Target, a bacterial RelA/SpoT domain-containing protein: MGKFDDVLAFYQTPTTQFQLESFRKRVKDFFENNPAFNDHLSVVHSVKSRLKDVNHLEEKLVRKENEKGTQITTANLFNEITDLIGVRVLHLYFDQFGIIHNEIMKQIENGEWTLFEPPKAYTWDPDMSEEFEKLGINSNRKDSYTSVHYVIKPNPKENVFCCEIQVRTLFEEIWGEIDHSINYPVKTDSIACAEQLKVLSKLASTGTRLADSIFRSHNDHKKNES

Starting binder, a nanobody (VHH): EVQLVESGGGVVQPGRSLRLSCAASGFKLMYYPMHWVRQAPGKGLEWIGNILTPKRINYNPSLKSLVTISRDDSTNTLYLQMNSLRAEDTAIYYCARQENDYGPFDYWGKGTLVTVSS

Backbone model:
Amino acid sequence: MGKFDDVLAFYQTPTTQFQLESFRKRVKDFFENNPAFNDHLSVVHSVKSRLKDVNHLEEKLVRKENEKGTQITTANLFNEITDLIGVRVLHLYFDQFGIIHNEIMKQIENGEWTLFEPPKAYTWDPDMSEEFEKLGINSNRKDSYTSVHYVIKPNPKENVFCCEIQVRTLFEEIWGEIDHSINYPVKTDSIACAEQLKVLSKLASTGTRLADSIFRSHNDHKKNES
Amino acid sequence: EVQLVESGGGVVQPGRSLRLSCAASGFKLMYYPMHWVRQAPGKGLEWIGNILTPKRINYNPSLKSLVTISRDDSTNTLYLQMNSLRAEDTAIYYCARQENDYGPFDYWGKGTLVTVSS
């Protein structure tokens, strides 16, 4: 009998899966169809979402217990594992982030969602860190990675599950896909690949900032034509 | 760095009202559950209530008719309004930040003393 058999069975019950799937669809629909993101230029390029795979959940349970020493049970699963629902929101350039952030915070302030953890930015780039801090979002250093994470719940009820929302640019997502292809499930031991990934992350950040510059120039040109 | 600074304490007569303030710096109040806690002389800590959003405010059932918690996001200030004060409300009042909706209190203010006496 596996250590987490009760937790994994609970996760897989039709009731749990139905509730998780319902909220996943609601969050995905919010980002895809909210009019605030579709004024003149679409702010959200695309949305990816999923429920955590049972095998990946088991791996995370083992890792989480090793890190904290706390046994995860059906009673604390929903508070200890915050990414049973994952939603990834992709946008083109950094200036769009503020719009996405503000709409997330409106859902929380209106009581439609509960903010379970404060927003966290992860970045290696000090310029990006400074921009996040202007919004009051704490930035954490992370090698070759830029993403903003939100952990929400569908309501304030006790023992309700979380959804993790990750907001990234398409450039950062491309980097992430390449990193995943060579470092999952086992990290590459190739020094060349690891160093090339670091260079790629700098190119991704540069591409994002250049996209900001391009769209600012375009918007400025349009204003002068009016 | 994270700091919480309470103010507004002092000596007050029974039956009066008092509003305490907690000025926060180094983080935005709107991103964290914020709590008021008090400690009467010779007693343990007593939870007064918390605020997560303007629509998610919770109170200690024994105190909820006497207190109101609010915050002003433009000044990043948390408030505790106390009404119909009694001698038993004499305490050091603390504001505290909760790490997240599940975690421990990670930052505390130094407290402000409220003395209710005739």

The site on the target combines a helical face, including His101, Met105, Ile108 and Glu109, with a loop running from Thr114 to Pro119. Target Asn79 and the segments from Leu135 to Asn138 and Lys153 to Glu158 also contribute. The nanobody meets this surface with its three binding loops, CDR1, CDR2 and CDR3. Residues are numbered sequentially along each chain, without an antibody numbering scheme. All structures and outcomes here are computed, so they are plausible but untested by experiment.

## Variant 1: T53S

The T53S edit in CDR2 increases predicted affinity. Binder Thr53 rests against target Ile108, whereas serine, which keeps the hydroxyl but lacks the methyl group, only grazes it. Elsewhere, binder Lys28 gains a hydrogen bond to the backbone of target Leu135, and binder Lys55 gains contact with target Gly111. The smaller side chain may let the loops settle more comfortably. This variant becomes the best design so far, and Ser53 is carried forward.

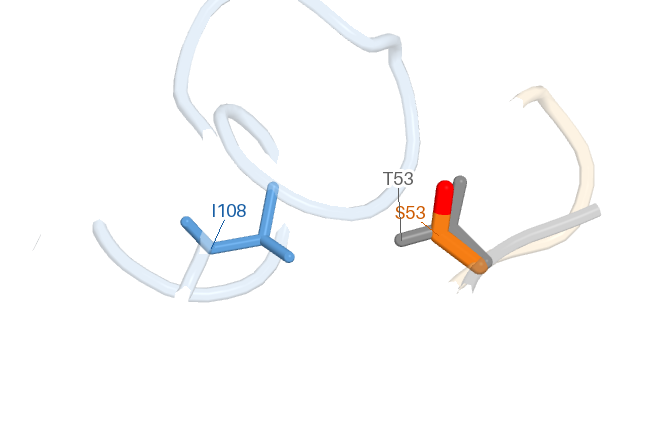
T53S beside target Ile108, with the old side chain in gray, the new one in orange and the target in blue. Only one of the repeated predictions is pictured each time, with dashes for its possible hydrogen bonds; a bond that most other predictions lack is treated as absent in the text.

## Variant 2: Y31M

With Y31M in CDR1, the nanobody is predicted to bind far more weakly than the best design so far. Binder Tyr31 lies among target His101, Met105, Pro118, Pro119, Gly136 and Ile137, and forms hydrogen bonds with His101 and the backbone of target Leu135. With methionine there, the binder cannot be placed reliably. A flexible, nonpolar chain probably replaces neither the flat ring nor its hydroxyl, and Tyr31 stays.

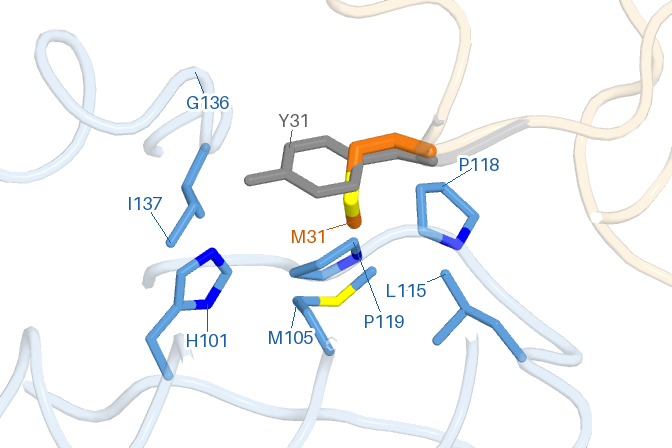
Y31M laid onto the earlier pose, among target His101, Met105, Pro118 and Pro119.

## Variant 3: P54Y

Introducing P54Y into CDR2 sharply decreases predicted affinity. Binder Pro54 sits against target Glu109, but the tyrosine variant has no dependable bound arrangement. Proline is compact and restricts the backbone, so the edit may loosen the loop, crowd the target helix, or both. The proline is kept.

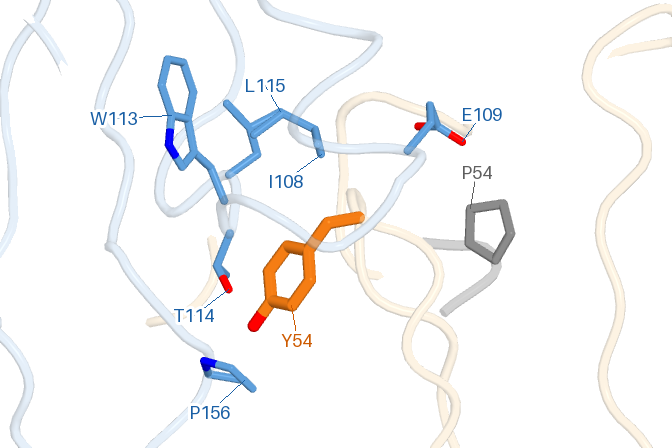
P54Y superimposed on the earlier pose, near target Ile108, Glu109 and Trp113.

## Variant 4: N100I

The CDR3 variant N100I is predicted to bind much more weakly. Binder Asn100 lies against target Glu117, and with isoleucine the binder's position becomes uncertain. A polar amide is plausibly a better neighbour for a carboxylate than a branched hydrocarbon is, although an effect on loop shape is also possible. Asn100 remains.

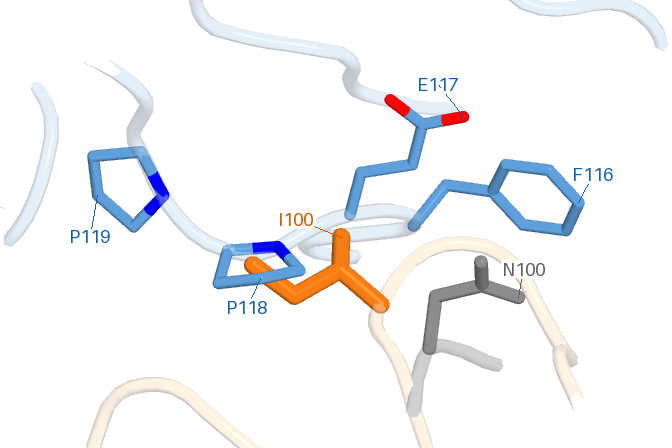
N100I laid onto the earlier pose, beside the target stretch from Phe116 to Pro119.

## Variant 5: D101A

Predicted affinity is essentially unchanged by D101A in CDR3. Binder Asp101 contacts target Phe116, and their backbones share a hydrogen bond. Alanine preserves both interactions. A bond between backbones needs no particular side chain, and the result suggests that the carboxylate adds little on balance. The best design so far keeps Asp101.

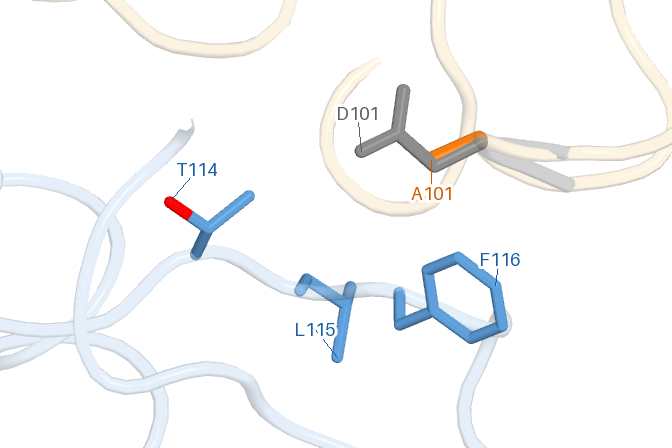
D101A with target Thr114, Leu115 and Phe116.

## Variant 6: D101R

Reversing the charge at the same position with D101R decreases predicted affinity. Arginine retains the backbone hydrogen bond and the contact with target Phe116, while neighbouring binder Tyr102 loses its hydrogen bond to target Glu80. A long, positive side chain may be poorly suited to a patch that includes target Lys153, but the contacts do not establish the cause. The edit is set aside.

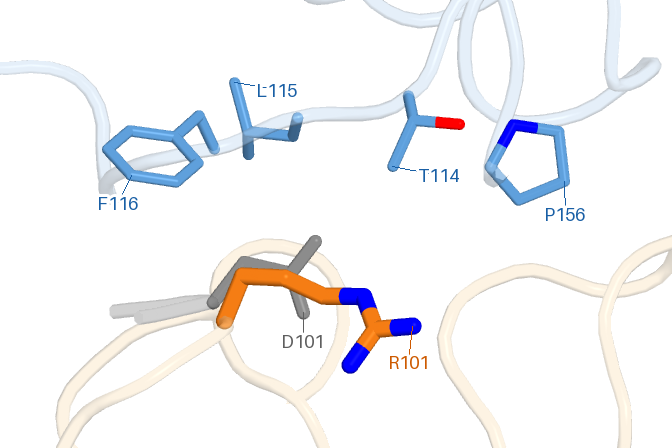
D101R with target Thr114, Leu115, Phe116 and Pro156.

## Variant 7: Y31F

The Y31F edit brings a large decrease in predicted affinity. Phenylalanine keeps the ring of binder Tyr31 and lacks only its hydroxyl, yet no reliable complex emerges. Because the edit isolates that group, it suggests that the hydrogen bonds to target His101 and the Leu135 backbone are central to seating CDR1. Tyrosine is retained.

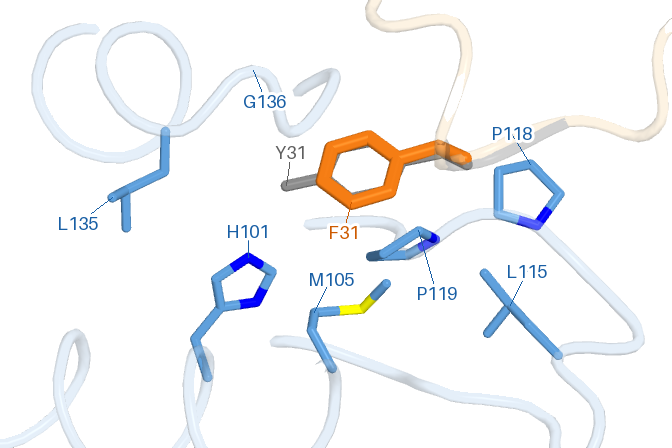
Y31F superimposed on the earlier pose, with target His101, Met105, Pro119 and Leu135.

## Variant 8: Y102D

A nanobody carrying Y102D in CDR3 is predicted to bind far more weakly. Binder Tyr102 lies against target Asn79, Glu80 and Phe116, with a hydrogen bond to Glu80. Aspartate makes no consistent contact, and the binder adopts a different pose. The short side chain probably cannot cover the same surface, and its charge may be repelled by Glu80. The edit is dropped.

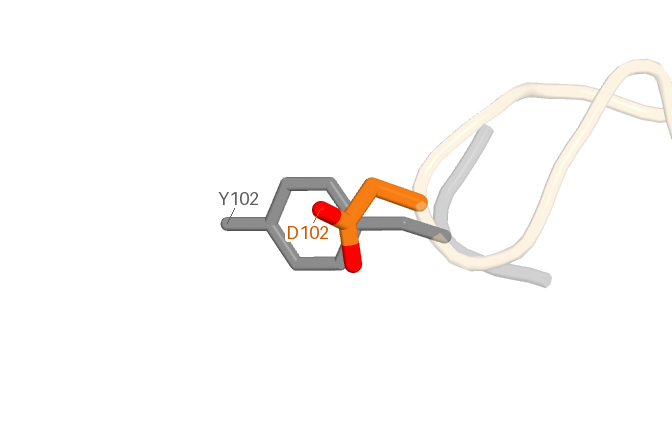
Y102D with the old binder laid onto the new pose, where no target residue is near enough to be drawn.

## Variant 9: Y31G

Predicted affinity decreases steeply with Y31G. Glycine leaves no side chain to fill the space between target Met105, Pro118, Pro119 and Ile137 or to reach target His101, and the binder finds no well-defined position. Extra backbone freedom in CDR1 may add to the cost. The design keeps Tyr31.

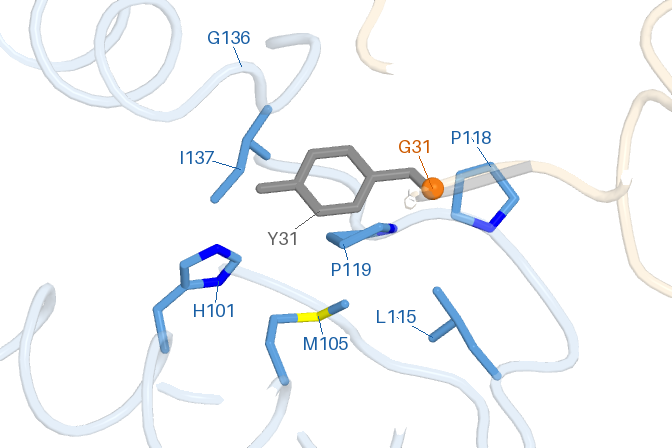
Y31G laid onto the earlier pose, surrounded by target His101, Met105, Pro118 and Ile137.

## Variant 10: Y31H

The Y31H variant is predicted to bind much more weakly, and its placement on the target is uncertain. Histidine is aromatic and can form hydrogen bonds, but it is shorter and more polar than tyrosine. Its ring nitrogens probably cannot reach target His101 and the Leu135 backbone as the tyrosine hydroxyl does. The edit is not adopted.

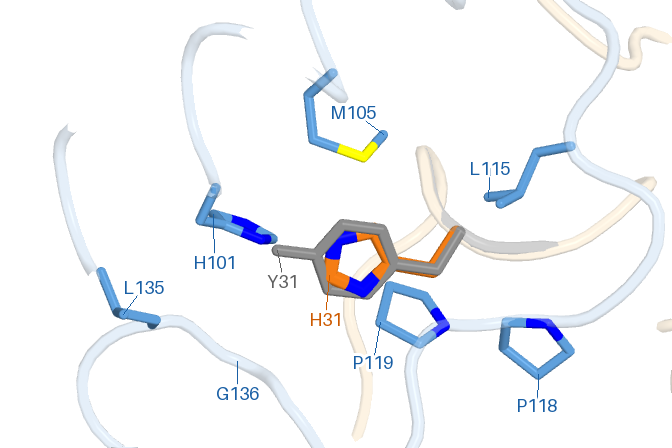
Y31H superimposed on the earlier pose, near target His101, Met105, Leu135 and Gly136.

## Variant 11: Y102F

Removing a hydroxyl from CDR3 with Y102F greatly decreases predicted affinity. The ring could in principle still cover target Asn79 and Phe116, but it cannot make the hydrogen bond that binder Tyr102 offers target Glu80, and no trustworthy pose results. The position appears to need a polar tip on its ring, although this does not show that Glu80 must be the partner. Tyr102 stays.

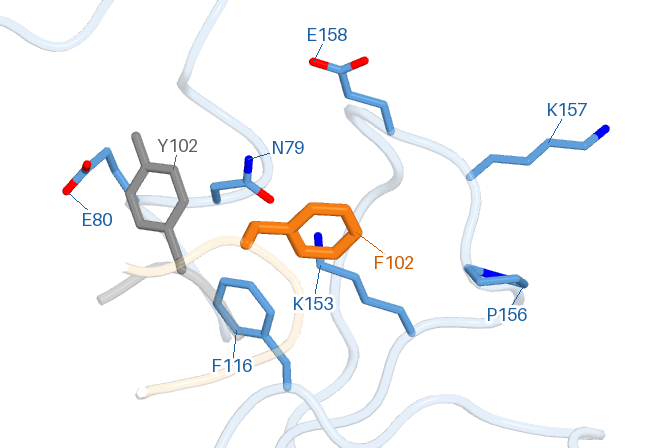
Y102F among target Asn79, Glu80, Phe116, Pro156 and Lys157.

## Variant 12: D101L

With D101L in CDR3, the nanobody is predicted to bind far more tightly. Leucine keeps the backbone hydrogen bond and contact with target Phe116, and also reaches target Thr114 and Lys153. Elsewhere, binder Ser53 gains contact with target Glu109, binder Lys55 leaves target Gly111, and binder Tyr102 loses its hydrogen bond to target Glu80.

The likely benefit is nonpolar packing, since threonine's methyl group and lysine's hydrocarbon stem can form a greasy patch with a phenylalanine ring. Alanine would be too short to cover it, and arginine would bring an unsuitable charge. The Glu80 bond disappears with both leucine and arginine, so its loss alone is a poor explanation for the D101R result. This variant, with Ser53 and Leu101, becomes the best design so far.

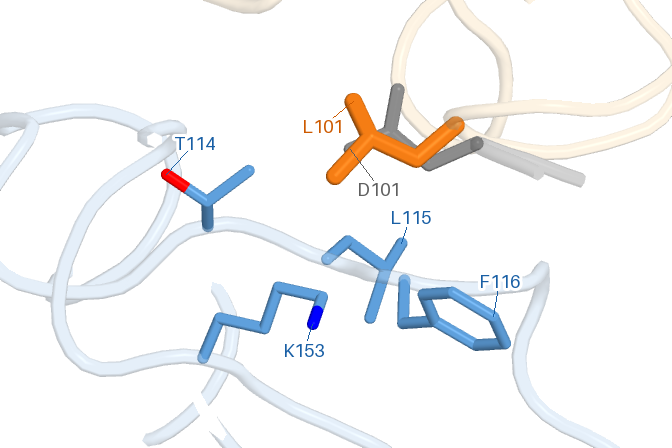
D101L with target Thr114, Leu115, Phe116 and Lys153.

## Variant 13: Y31N

Made in the design carrying Leu101, Y31N causes a large decrease in predicted affinity. Binder Tyr31 has the same contacts in that design as before, and asparagine leaves the complex poorly defined. Its amide can form hydrogen bonds, but probably falls short of target His101 and the Leu135 backbone while offering little surface to the target's prolines. Tyr31 is kept.

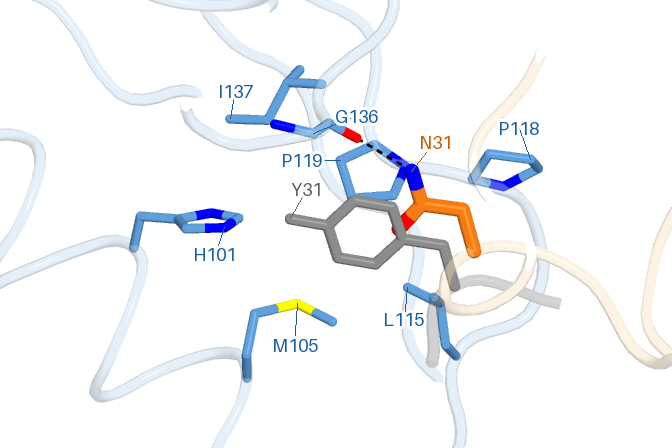
Y31N among target His101, Met105, Pro118 and Pro119.

## Variant 14: E99V

The E99V edit in CDR3 gives a nanobody predicted to bind much more weakly. Binder Glu99 only brushes target Pro118, yet the valine variant cannot be positioned with confidence. The direct contacts do not explain so large an effect. Glutamate may help maintain the shape of CDR3, and it remains in the design.

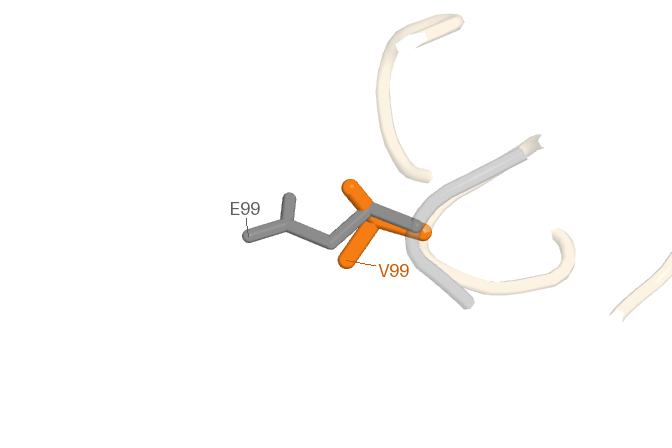
E99V laid onto the earlier pose, with no target residue close enough to be drawn.

## Variant 15: Y31W

Enlarging the CDR1 ring with Y31W sharply decreases predicted affinity. Tyrosine fits between the target's Met105, Pro118, Pro119 and Ile137, whereas tryptophan yields no reliable bound structure. Its indole may be too broad for the space, and its ring nitrogen is unlikely to stand in for the hydroxyl. The edit is not carried forward.

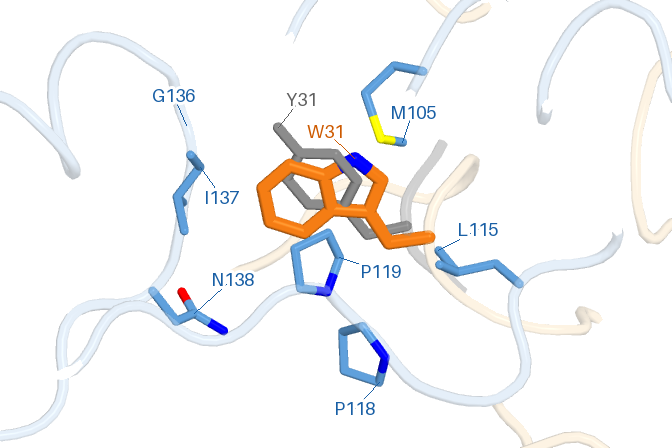
Y31W with target Met105, Pro118, Pro119, Ile137 and Asn138.

## What the target wants from a binder

The best design overall carries T53S and D101L. It has a confidently modelled interface and is predicted to bind far more tightly than the starting nanobody.

Its sequence is: EVQLVESGGGVVQPGRSLRLSCAASGFKLMYYPMHWVRQAPGKGLEWIGNILSPKRINYNPSLKSLVTISRDDSTNTLYLQMNSLRAEDTAIYYCARQENLYGPFDYWGKGTLVTVSS

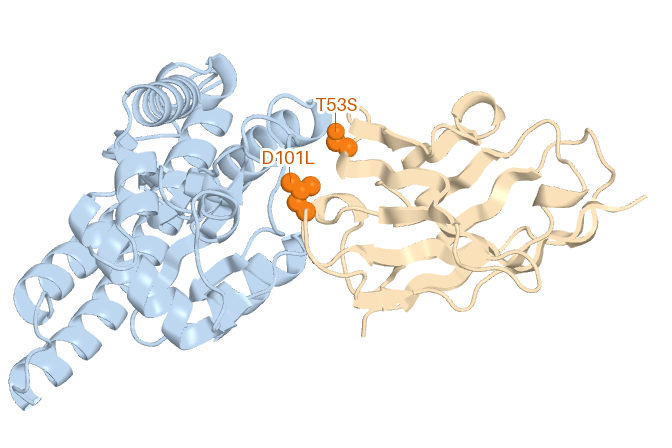
The final complex, with the target in pale blue, the binder in pale orange and the side chains changed by T53S and D101L as orange spheres.

In CDR1, the predictions favor tyrosine at position 31, with its ring against target Met105, Pro118 and Pro119 and hydrogen bonds to target His101 and the Leu135 backbone. Methionine, phenylalanine, glycine, histidine, asparagine and tryptophan all greatly decrease predicted affinity, which suggests that shape and hydroxyl are needed together.

In CDR3, they favor a medium-sized nonpolar side chain, leucine, at position 101, against target Thr114, Phe116 and Lys153. They also favor tyrosine at position 102, which in the final design lies on target Asn79 and Phe116 and forms hydrogen bonds with the backbone of target Pro156 and Lys157.

In CDR2, compact residues are preferred beside the target helix. Binder Ser53 forms a hydrogen bond with the backbone of target Ile108 in the final design, and both it and binder Pro54 rest on target Glu109. That glutamate also makes a salt bridge with binder framework Arg71 and lies near the like charge of binder Asp73, although no variant tests either position.

The predictions argue against removing the hydroxyl from binder Tyr31 or Tyr102, placing a bulky ring at 54, or putting arginine at 101 or aspartate at 102. They also disfavor replacing binder Glu99 or Asn100 with branched nonpolar residues. In this series, added hydrophobic bulk increases predicted affinity only at position 101, where the target offers a matching surface.